The starting design was a 125-residue nanobody directed at a BON domain-containing protein from an unclassified Rhizobium; the target sequence may represent a single domain of that protein. All structures here were computed, and every effect on binding is a prediction rather than a measurement. Residues are numbered sequentially along each chain, not by an antibody scheme.

Target sequence: MVMPERNFHGLRPQSDLETPNGASLETRVANALAKDGSLDASNIVVIDVNGQITLRGAVSSKAEARRATEVAGSIDGVSSIVNDLEIVAGNG

Starting nanobody: EVQLVESGGGLVQPGGSLRLSCAASGFTISSKTIAWFRQAPGKEREGVSGIDTKIGLPYYADSVKGRFTISSDNAKNTVYLQMNSLRPEDTAVYYCARARRTIYGNLSASYFDYWGKGTLVTVSS

Modelled complex:
């Protein structure tokens, strides 16, 4: 349940500021990629090391690689992206 | 051998423009991240802009966003930095560097393994 957050007086206890673990950030990025209708994320592996996300695997176009990178970079907690994607025309 | 050679630096008035070039040899830039750093006298080197050349995706430090544009020409094996609306605080030696990995969003010097010799940009009345 999301409580009504106003954020006026700013600070929350550390536990509320997002306590990332690899599975949590990794999962959030993977879900965002899977939901994006402009790319096929089925061949993308997401790996998190302390907020640096590695995208590994294959996409079918440069535009899909660019979109995957943009989507991953938009997720709170991601500090940078390592781009290990191969661009493979006509992937199967 | 891997080399990065910067050119295009010079003296320019505030509000003016310059275009820097980073010509790469000994490797192809097409699957690399190339970035520009700068260092003013007595200051730490700081990241300015980078580009993931595999996907053509640029990124910028907040201090230059909207004024500087990075681009690549993979056929010429060259990265460019177009600097507009220059300010005296942009005065620095500008360095071109290659990242160890293809990265997006990172401007920490520790991720970069090859460096050019730099080109001086002076912004002064």
């Amino acid at each position: 349940m999301v409580m009504p957050e106003r954020n006026f007086h700013g600070l929350r206890p550390q536990s509320d500021l997002e306590t990332p673990n690899g599975a949590s950030l990794e999962t959030r990025v993977a879900n965002a990629l899977a939901k994006d209708g402009s790319l096929d994320a089925s061949n993308i592996v997401v790996i998190d090391v302390n907020g640096q996300i590695t995208l590994r695997g294959a996409v079918s176009s440069k535009a899909e690689a660019r979109r995957a990178t943009e989507v991953a970079g938009s997720i709170d907690g991601v500090s940078s992206i390592v781009n290990d994607l191969e661009i493979v025309a006509g992937n199967g | 051998e891997v080399q990065l050679v910067e050119s295009g630096g010079g003296l320019v008035q505030p509000g003016g423009s310059l275009r820097l070039s980073c010509a790469a040899s000994g490797f192809t830039i097409s699957s690399k991240t190339i970035a520009w750093f700068r260092q003013a006298p007595g200051k730490e080197r700081e990241g300015v802009s980078g580009i993931d050349t595999k996907i053509g995706l640029p990124y910028y430090a907040d201090s230059v966003k909207g004024r500087f544009t990075i681009s690549s020409d993979n056929a010429k094996n060259t990265v460019y930095l177009q600097m507009n609306s220059l300010r005296p605080e942009d005065t620095a030696v500008y360095y071109c560097a290659r990242a160890r990995r293809t990265i997006y969003g990172n401007l920490s010097a520790s991720y970069f393994d090859y460096w050019g010799k730099g080109t001086l940009v002076t912004v002064s009345s």

The nanobody sat across a helix and a neighbouring strand of the target. From CDR2, Ile55 and Leu57 lay on the helix, between them covering Ala65, Arg66, Thr69 and Glu70. Binder Asp52 hydrogen-bonded to target Asn83, and binder Lys54 to the backbone of Asn83 and Leu85. CDR3 ran along the strand, with main-chain hydrogen bonds joining binder Thr102 to Asn83 and binder Tyr104 to Ile81, and with binder Ile103 resting on Val82.

Each design was made from, and compared with, the best sequence so far, called the parent sequence.

## Design 1: Arg101Gln

The replacement Arg101Gln in CDR3 had a neutral predicted effect. The arginine had formed a salt bridge with target Asp84, but also lay near the like charge of target Arg56. Glutamine gave up both interactions and packed against Val82. Losing an attraction and a repulsion together may have evened out, and the parent sequence kept its arginine.

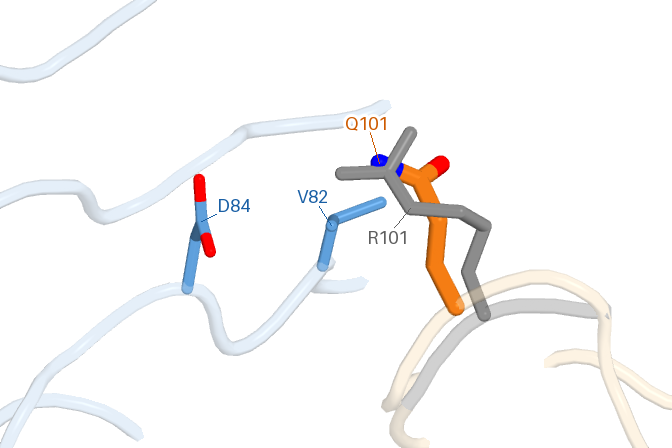
Arg101Gln beside target Val82 and Asp84, with the old side chain in gray, the new one in orange and target residues in blue. These views use one predicted model apiece and draw its polar contacts as dashes; the text follows the consensus of the predictions, so the two can differ.

## Design 2: Tyr104Trp

With Tyr104Trp, also in CDR3, predicted binding was essentially unchanged. Tryptophan packed against target Thr69 and Ile81 as tyrosine had, and retained the main-chain bond to Ile81. This spot between helix and strand apparently accepted either aromatic ring, with no reward for the larger. Tyr104 stayed.

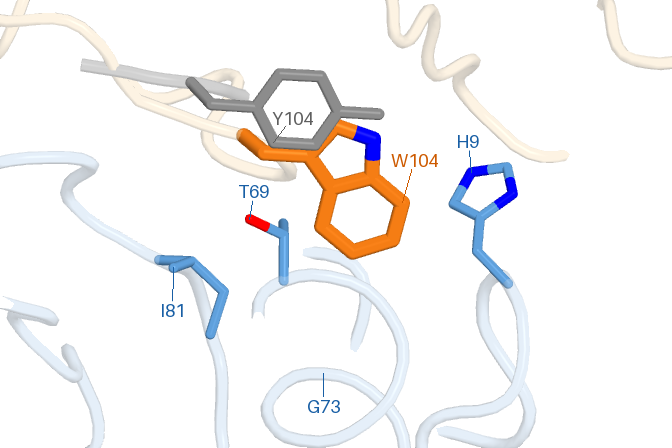
Tyr104Trp with target His9, Thr69, Gly73 and Ile81.

## Design 3: Thr102Ser

Thr102Ser made no appreciable difference to the prediction and was not adopted. Serine, a methyl group smaller, no longer packed against target Asn83, and binder Asp52 lost its hydrogen bond to the same residue. The main-chain bond from position 102 to Asn83 survived, which suggests that the backbone did the more important work here.

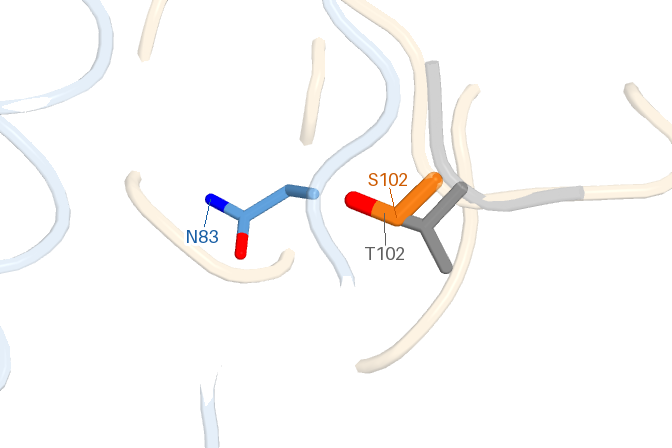
Thr102Ser next to target Asn83.

## Design 4: Asp52Tyr

In CDR2, Asp52Tyr had a strongly negative predicted effect. The aspartate had hydrogen-bonded to target Asn83; with tyrosine, the nanobody could not be placed reliably on the target at all. There were thus no new contacts to interpret, though a bulky ring plausibly did not fit where a short polar group had served. The aspartate was retained.

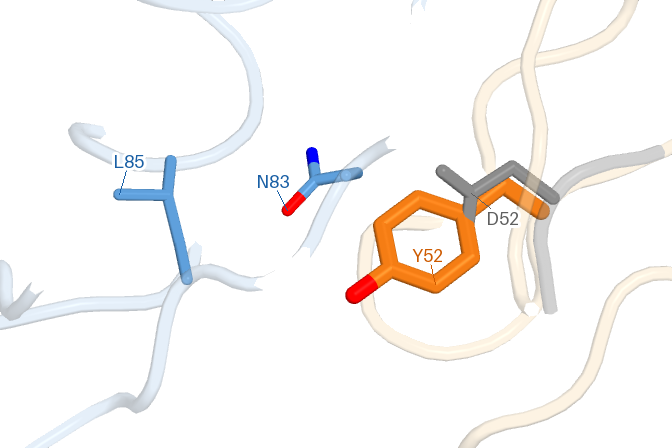
Asp52Tyr with target Asn83 and Leu85.

## Design 5: Leu57Ser

The predicted effect of Leu57Ser in CDR2 was negative by a wide margin. Leucine had lain across Arg66, Thr69 and Glu70 on the target helix, and the serine design had no well-defined binding mode. Even charged residues offer nonpolar surface along their carbon chains, and a small hydroxyl side chain probably could not cover it. The parent sequence stood.

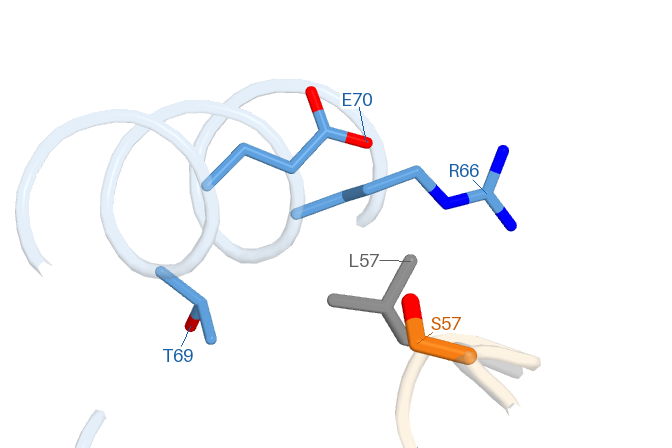
Leu57Ser with target Arg66, Thr69 and Glu70.

## Design 6: Gly56Asp

Gly56Asp, in the same loop, had a positive predicted effect. Glycine had only grazed target Lys62, whereas the aspartate made a hydrogen bond through its backbone to target Arg66. An acidic group should suit this basic stretch of helix, and giving up glycine may also have steadied the loop. This design became the parent sequence.

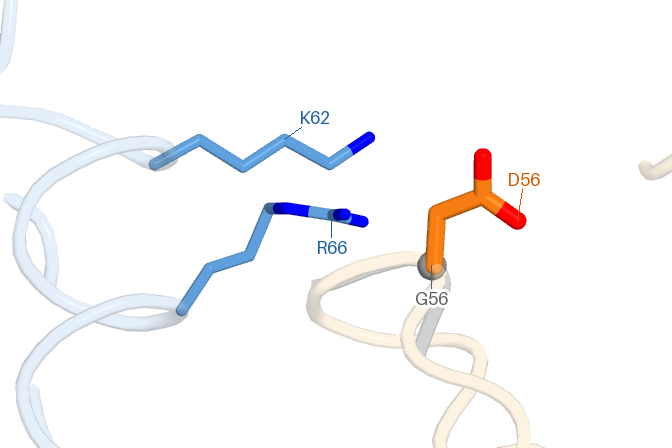
Gly56Asp near target Lys62 and Arg66.

## Design 7: Asn106His

For Asn106His in CDR3, the predicted effect was negative. Both side chains packed against target Ser80, so the local contact did not explain the decline. Farther along the loop, binder Tyr111 stopped packing against target Gln52, perhaps because the ring nudged CDR3 out of position. Asn106 was kept.

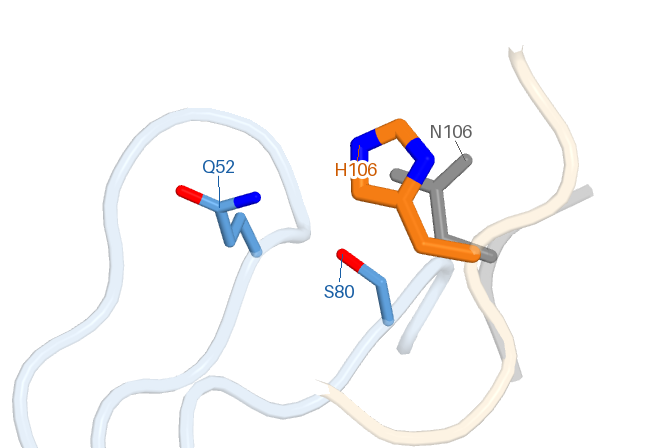
Asn106His with target Gln52 and Ser80.

## Design 8: Asp52Glu

Lengthening the CDR2 acid, Asp52Glu, was negative in its predicted effect. Glutamate still hydrogen-bonded to target Asn83 and now packed against it too, while binder Ile55 reached Lys62. However, binder Lys54 and Thr102 lost their packing on Asn83, as did binder Asn106 on Ser80. The extra methylene seemed to crowd its neighbours, in keeping with the tyrosine result, and aspartate remained.

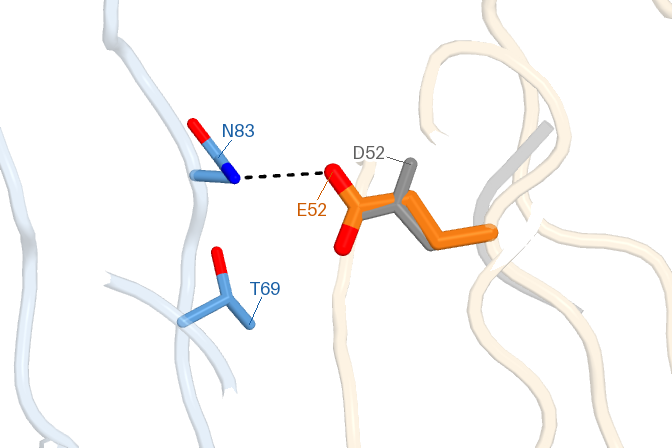
Asp52Glu with target Thr69 and Asn83.

## Design 9: Gly105Leu

The CDR3 replacement Gly105Leu produced a positive predicted effect and was carried forward. Glycine had been in only marginal contact with target Ser79 and Ser80. Leucine reached the helix and packed against target Gly73. A helical glycine leaves an exposed patch that a nonpolar side chain can cover, which was the likely source of the gain.

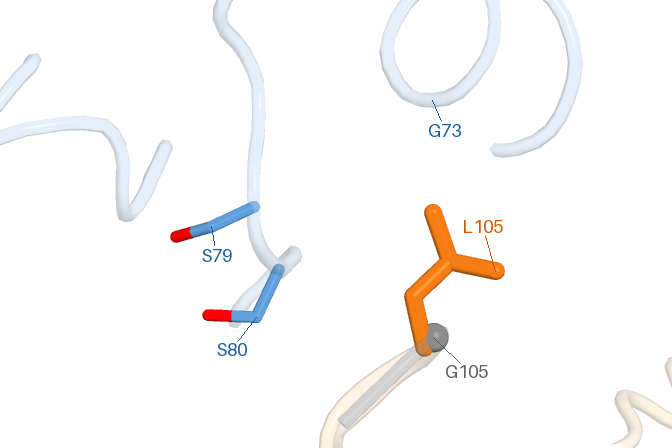
Gly105Leu with target Gly73, Ser79 and Ser80.

## Design 10: Tyr104Asn

Tyr104Asn had a large negative effect on predicted binding. Asparagine preserved the main-chain bond to target Ile81 and still touched Thr69, but no longer packed against Ile81. Binder Leu105 took up contact with that isoleucine, while binder Tyr111 lost its packing on Gln52. Since tryptophan had been tolerated, the position seemed to need a broad ring as well as the backbone bond. Tyrosine was retained.

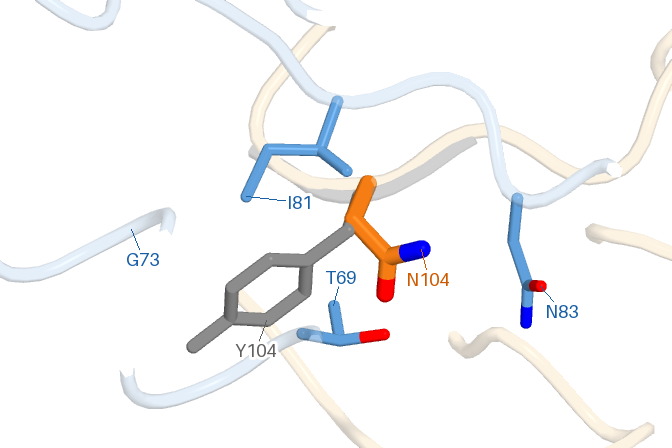
Tyr104Asn with target Thr69, Gly73, Ile81 and Asn83.

## Design 11: Ile55Asp

Back in CDR2, the predicted effect of Ile55Asp was sharply negative. Isoleucine had packed against target Ala65, Arg66 and Thr69, with its backbone bonded to Arg66. The aspartate design gave no trustworthy placement. Despite the basic residues nearby, this position probably needed nonpolar packing, and burying a carboxylate is costly. The parent sequence was unchanged.

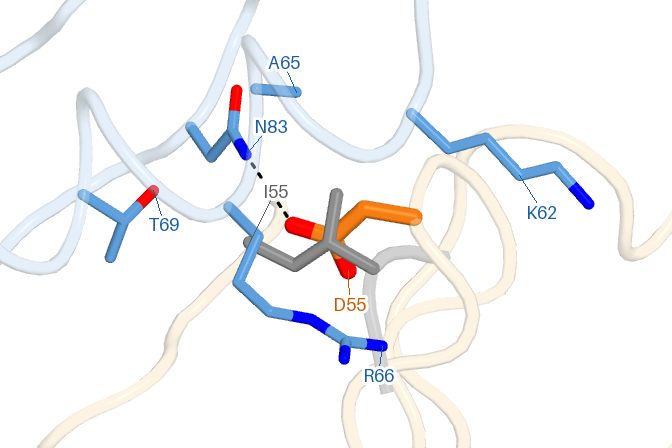
Ile55Asp with target Lys62, Ala65, Arg66, Thr69 and Asn83.

## Design 12: Ile55Trp

Ile55Trp came out strongly negative in the prediction and was discarded. Tryptophan packed against target Lys62, Ala65, Asn83, Leu85 and Ile87, hydrogen-bonded to Asn83 and kept the backbone bond to Arg66. Yet it abandoned the packing on Arg66 and Thr69, binder Lys54 lost its bond to the Asn83 backbone, and binder Tyr111 stopped packing on Gln52. Wider contact apparently could not substitute for isoleucine's compact fit against the helix.

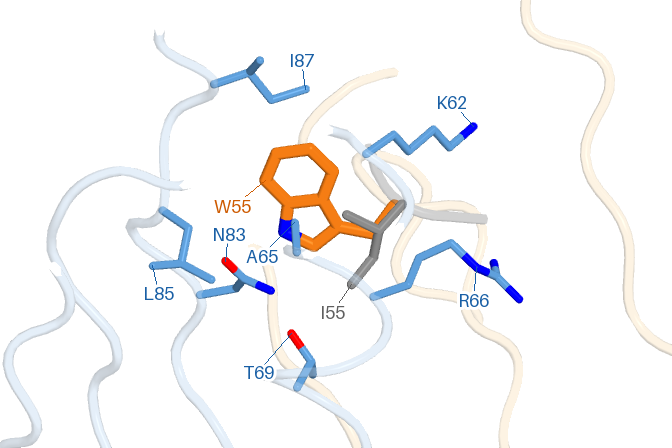
Ile55Trp with target Lys62, Ala65, Arg66, Thr69, Asn83, Leu85 and Ile87.

## Design 13: Thr102His and Tyr111Thr

Together, the CDR3 replacements Thr102His and Tyr111Thr had a neutral predicted effect, and neither was kept. Histidine maintained both the main-chain bond and the packing with target Asn83. Tyr111 had hydrogen-bonded to and packed against target Gln52, whereas threonine made no consistent contact. The tyrosine's interactions therefore looked dispensable, although opposing effects of the two replacements could not be excluded.

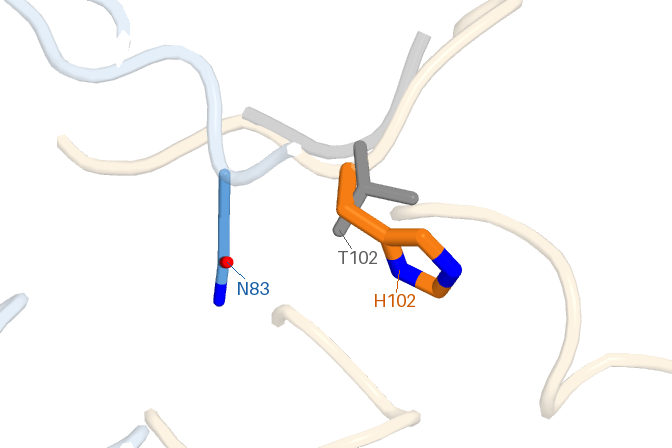
Thr102His beside target Asn83.

## Design 14: Asp56Gln and Leu57Ala

Pairing Asp56Gln with Leu57Ala in CDR2 gave a heavily negative predicted effect. Glutamine kept the backbone bond to target Arg66, but alanine only brushed that residue and lost leucine's contacts with Thr69 and Glu70. The nanobody shifted, parting binder Ile103 from Val82 and binder Tyr111 from Gln52. The earlier serine result made the loss of leucine a likely cause, but removing the charge may have contributed. Both replacements were dropped.

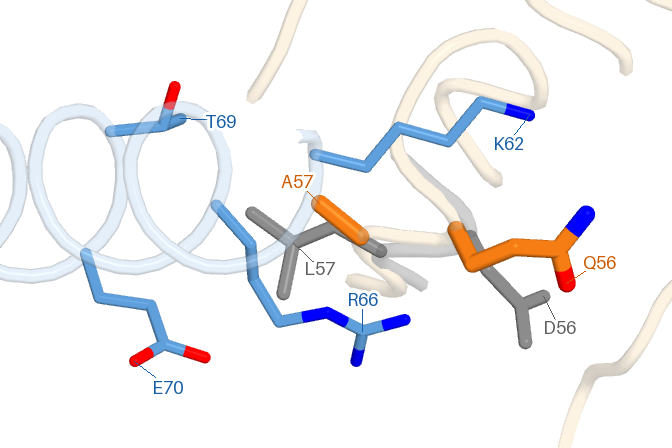
Asp56Gln and Leu57Ala with target Lys62, Arg66, Thr69 and Glu70.

## Design 15: Tyr111Glu

The predicted effect of Tyr111Glu in CDR3 was positive, making this the new parent sequence. Tyrosine's hydrogen bond and packing with target Gln52 gave way to a glancing contact, so the contacts did not account for the improvement. A change in overall charge or loop conformation was possible, but neither was demonstrated.

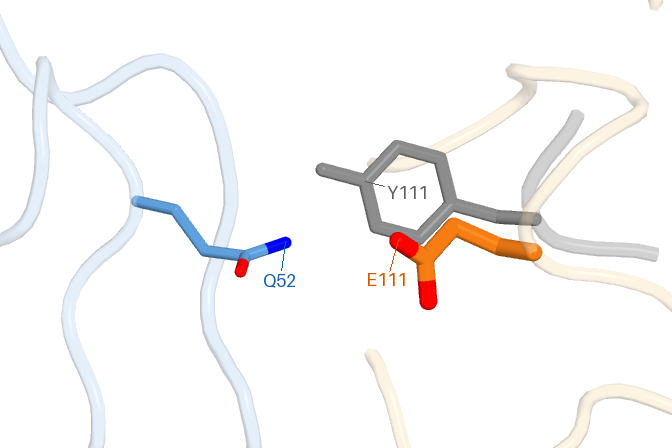
Tyr111Glu near target Gln52.

## Design 16: Asp56Glu

Asp56Glu in CDR2 left the prediction about where it was. Glutamate made the same backbone hydrogen bond to target Arg66 and carried the same charge. Unlike binder position 52, this position seemed to have room for either acid. The parent sequence kept aspartate.

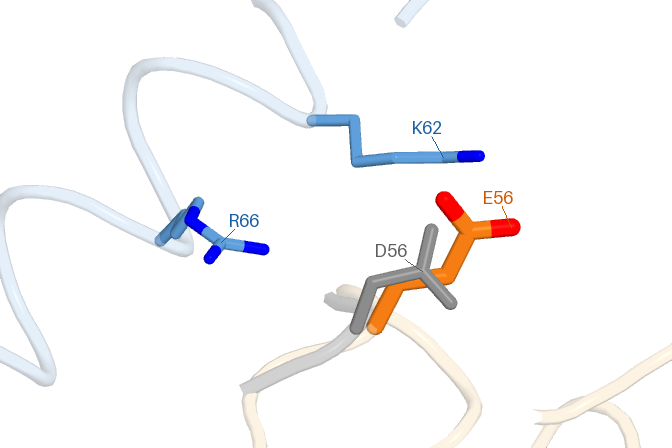
Asp56Glu near target Lys62 and Arg66.

## Design 17: Thr53Val and Thr102Asn

Combining Thr53Val in CDR2 with Thr102Asn in CDR3 had a positive predicted effect, and both entered the parent sequence. Neither threonine nor valine at position 53 contacted the target consistently. Asn102 reproduced threonine's main-chain bond and packing with target Asn83, while binder Lys54 lost its bond to the Asn83 backbone. Nothing in these contacts explained the gain, and it could not be assigned to either replacement alone.

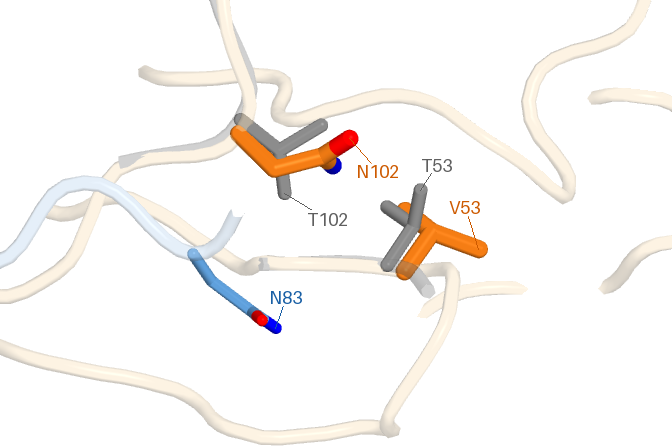
Thr53Val and Thr102Asn with target Asn83.

## Design 18: Asn102Ser and Tyr104Leu

For Asn102Ser with Tyr104Leu, both in CDR3, the predicted effect was strongly negative. Serine kept the bond and packing with target Asn83. Leucine retained the main-chain bond to Ile81 but packed against neither it nor Thr69. Binder Leu105 picked up contact with Ile81, and binder Ile55 lost Thr69. Serine had been harmless in an earlier background, so the missing aromatic ring was the likelier cause, though this design did not isolate it. Neither replacement was adopted.

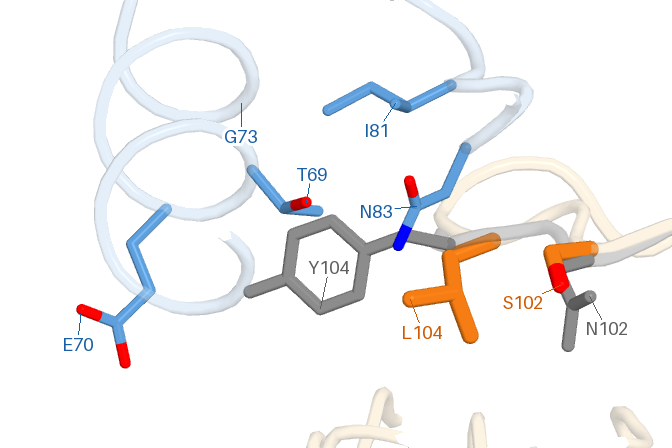
Asn102Ser and Tyr104Leu with target Thr69, Glu70, Gly73, Ile81 and Asn83.

## Design 19: Ile103Trp

Ile103Trp in CDR3 brought a large negative predicted effect and was not kept. In the parent sequence, isoleucine only skimmed target Ile81 and Val82; tryptophan packed against Gln52, Ser80 and Val82. Binder Ile55 gained Lys62 but lost Thr69, binder Leu105 gained Ser79 and Ser80, and binder Asn106 lost Ser80. Accommodating the ring on the strand may have disturbed the seating of both loops.

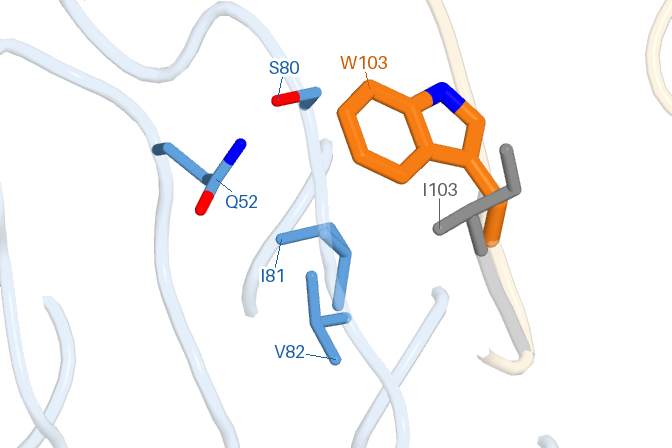
Ile103Trp with target Gln52, Ser80, Ile81 and Val82.

## The resulting nanobody

The best sequence overall was design 17, carrying Thr53Val, Gly56Asp, Thr102Asn, Gly105Leu and Tyr111Glu. Its predicted binding was far better than that of the starting design, and its interface was modelled with confidence. In that model, binder Asp56 also formed a salt bridge with Arg66, binder Lys54 bonded to the Leu85 backbone, and binder Arg101 hydrogen-bonded to Gln52 and packed against Val82.

Final nanobody: EVQLVESGGGLVQPGGSLRLSCAASGFTISSKTIAWFRQAPGKEREGVSGIDVKIDLPYYADSVKGRFTISSDNAKNTVYLQMNSLRPEDTAVYYCARARRNIYLNLSASEFDYWGKGTLVTVSS

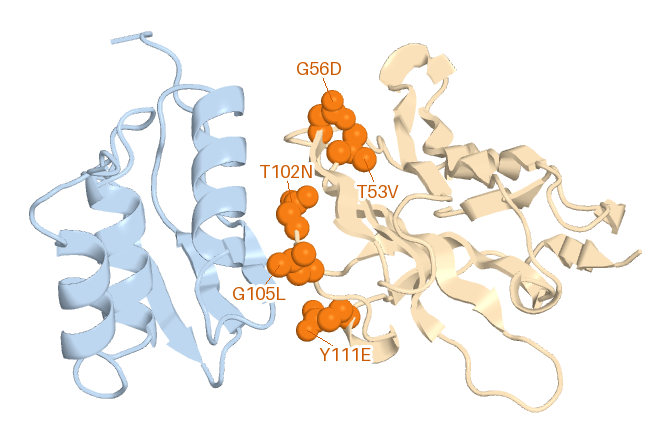
The whole final complex, with the target in pale blue, the binder in pale orange and side chains that differ from the start as orange spheres.

## What this target wants from a binder

The predictions favored a binder that holds the helix and the strand together. On the helix, they favored medium-sized aliphatic side chains: binder Ile55 and Leu57 over target Ala65, Arg66, Thr69 and Glu70, and binder Leu105 over Gly73. Either acid suited binder position 56, beside target Arg66.

Along the strand, they favored main-chain pairing from binder positions 102 and 104 to target Asn83 and Ile81. Position 102 accepted several polar side chains, whereas 104 appeared to need an aromatic ring spanning Thr69 and Ile81. A short aspartate at binder position 52 best suited target Asn83. Glutamate was preferred to tyrosine at binder position 111, for reasons the contacts left open.

The predictions disfavored shrinking binder Leu57 or Tyr104, putting an acid at 55, lengthening the side chain at 52, and placing tryptophan at 55 or 103 or histidine at 106. Extra contact was a poor guide, because larger side chains that touched more of the target often cost their neighbours the contacts they already had.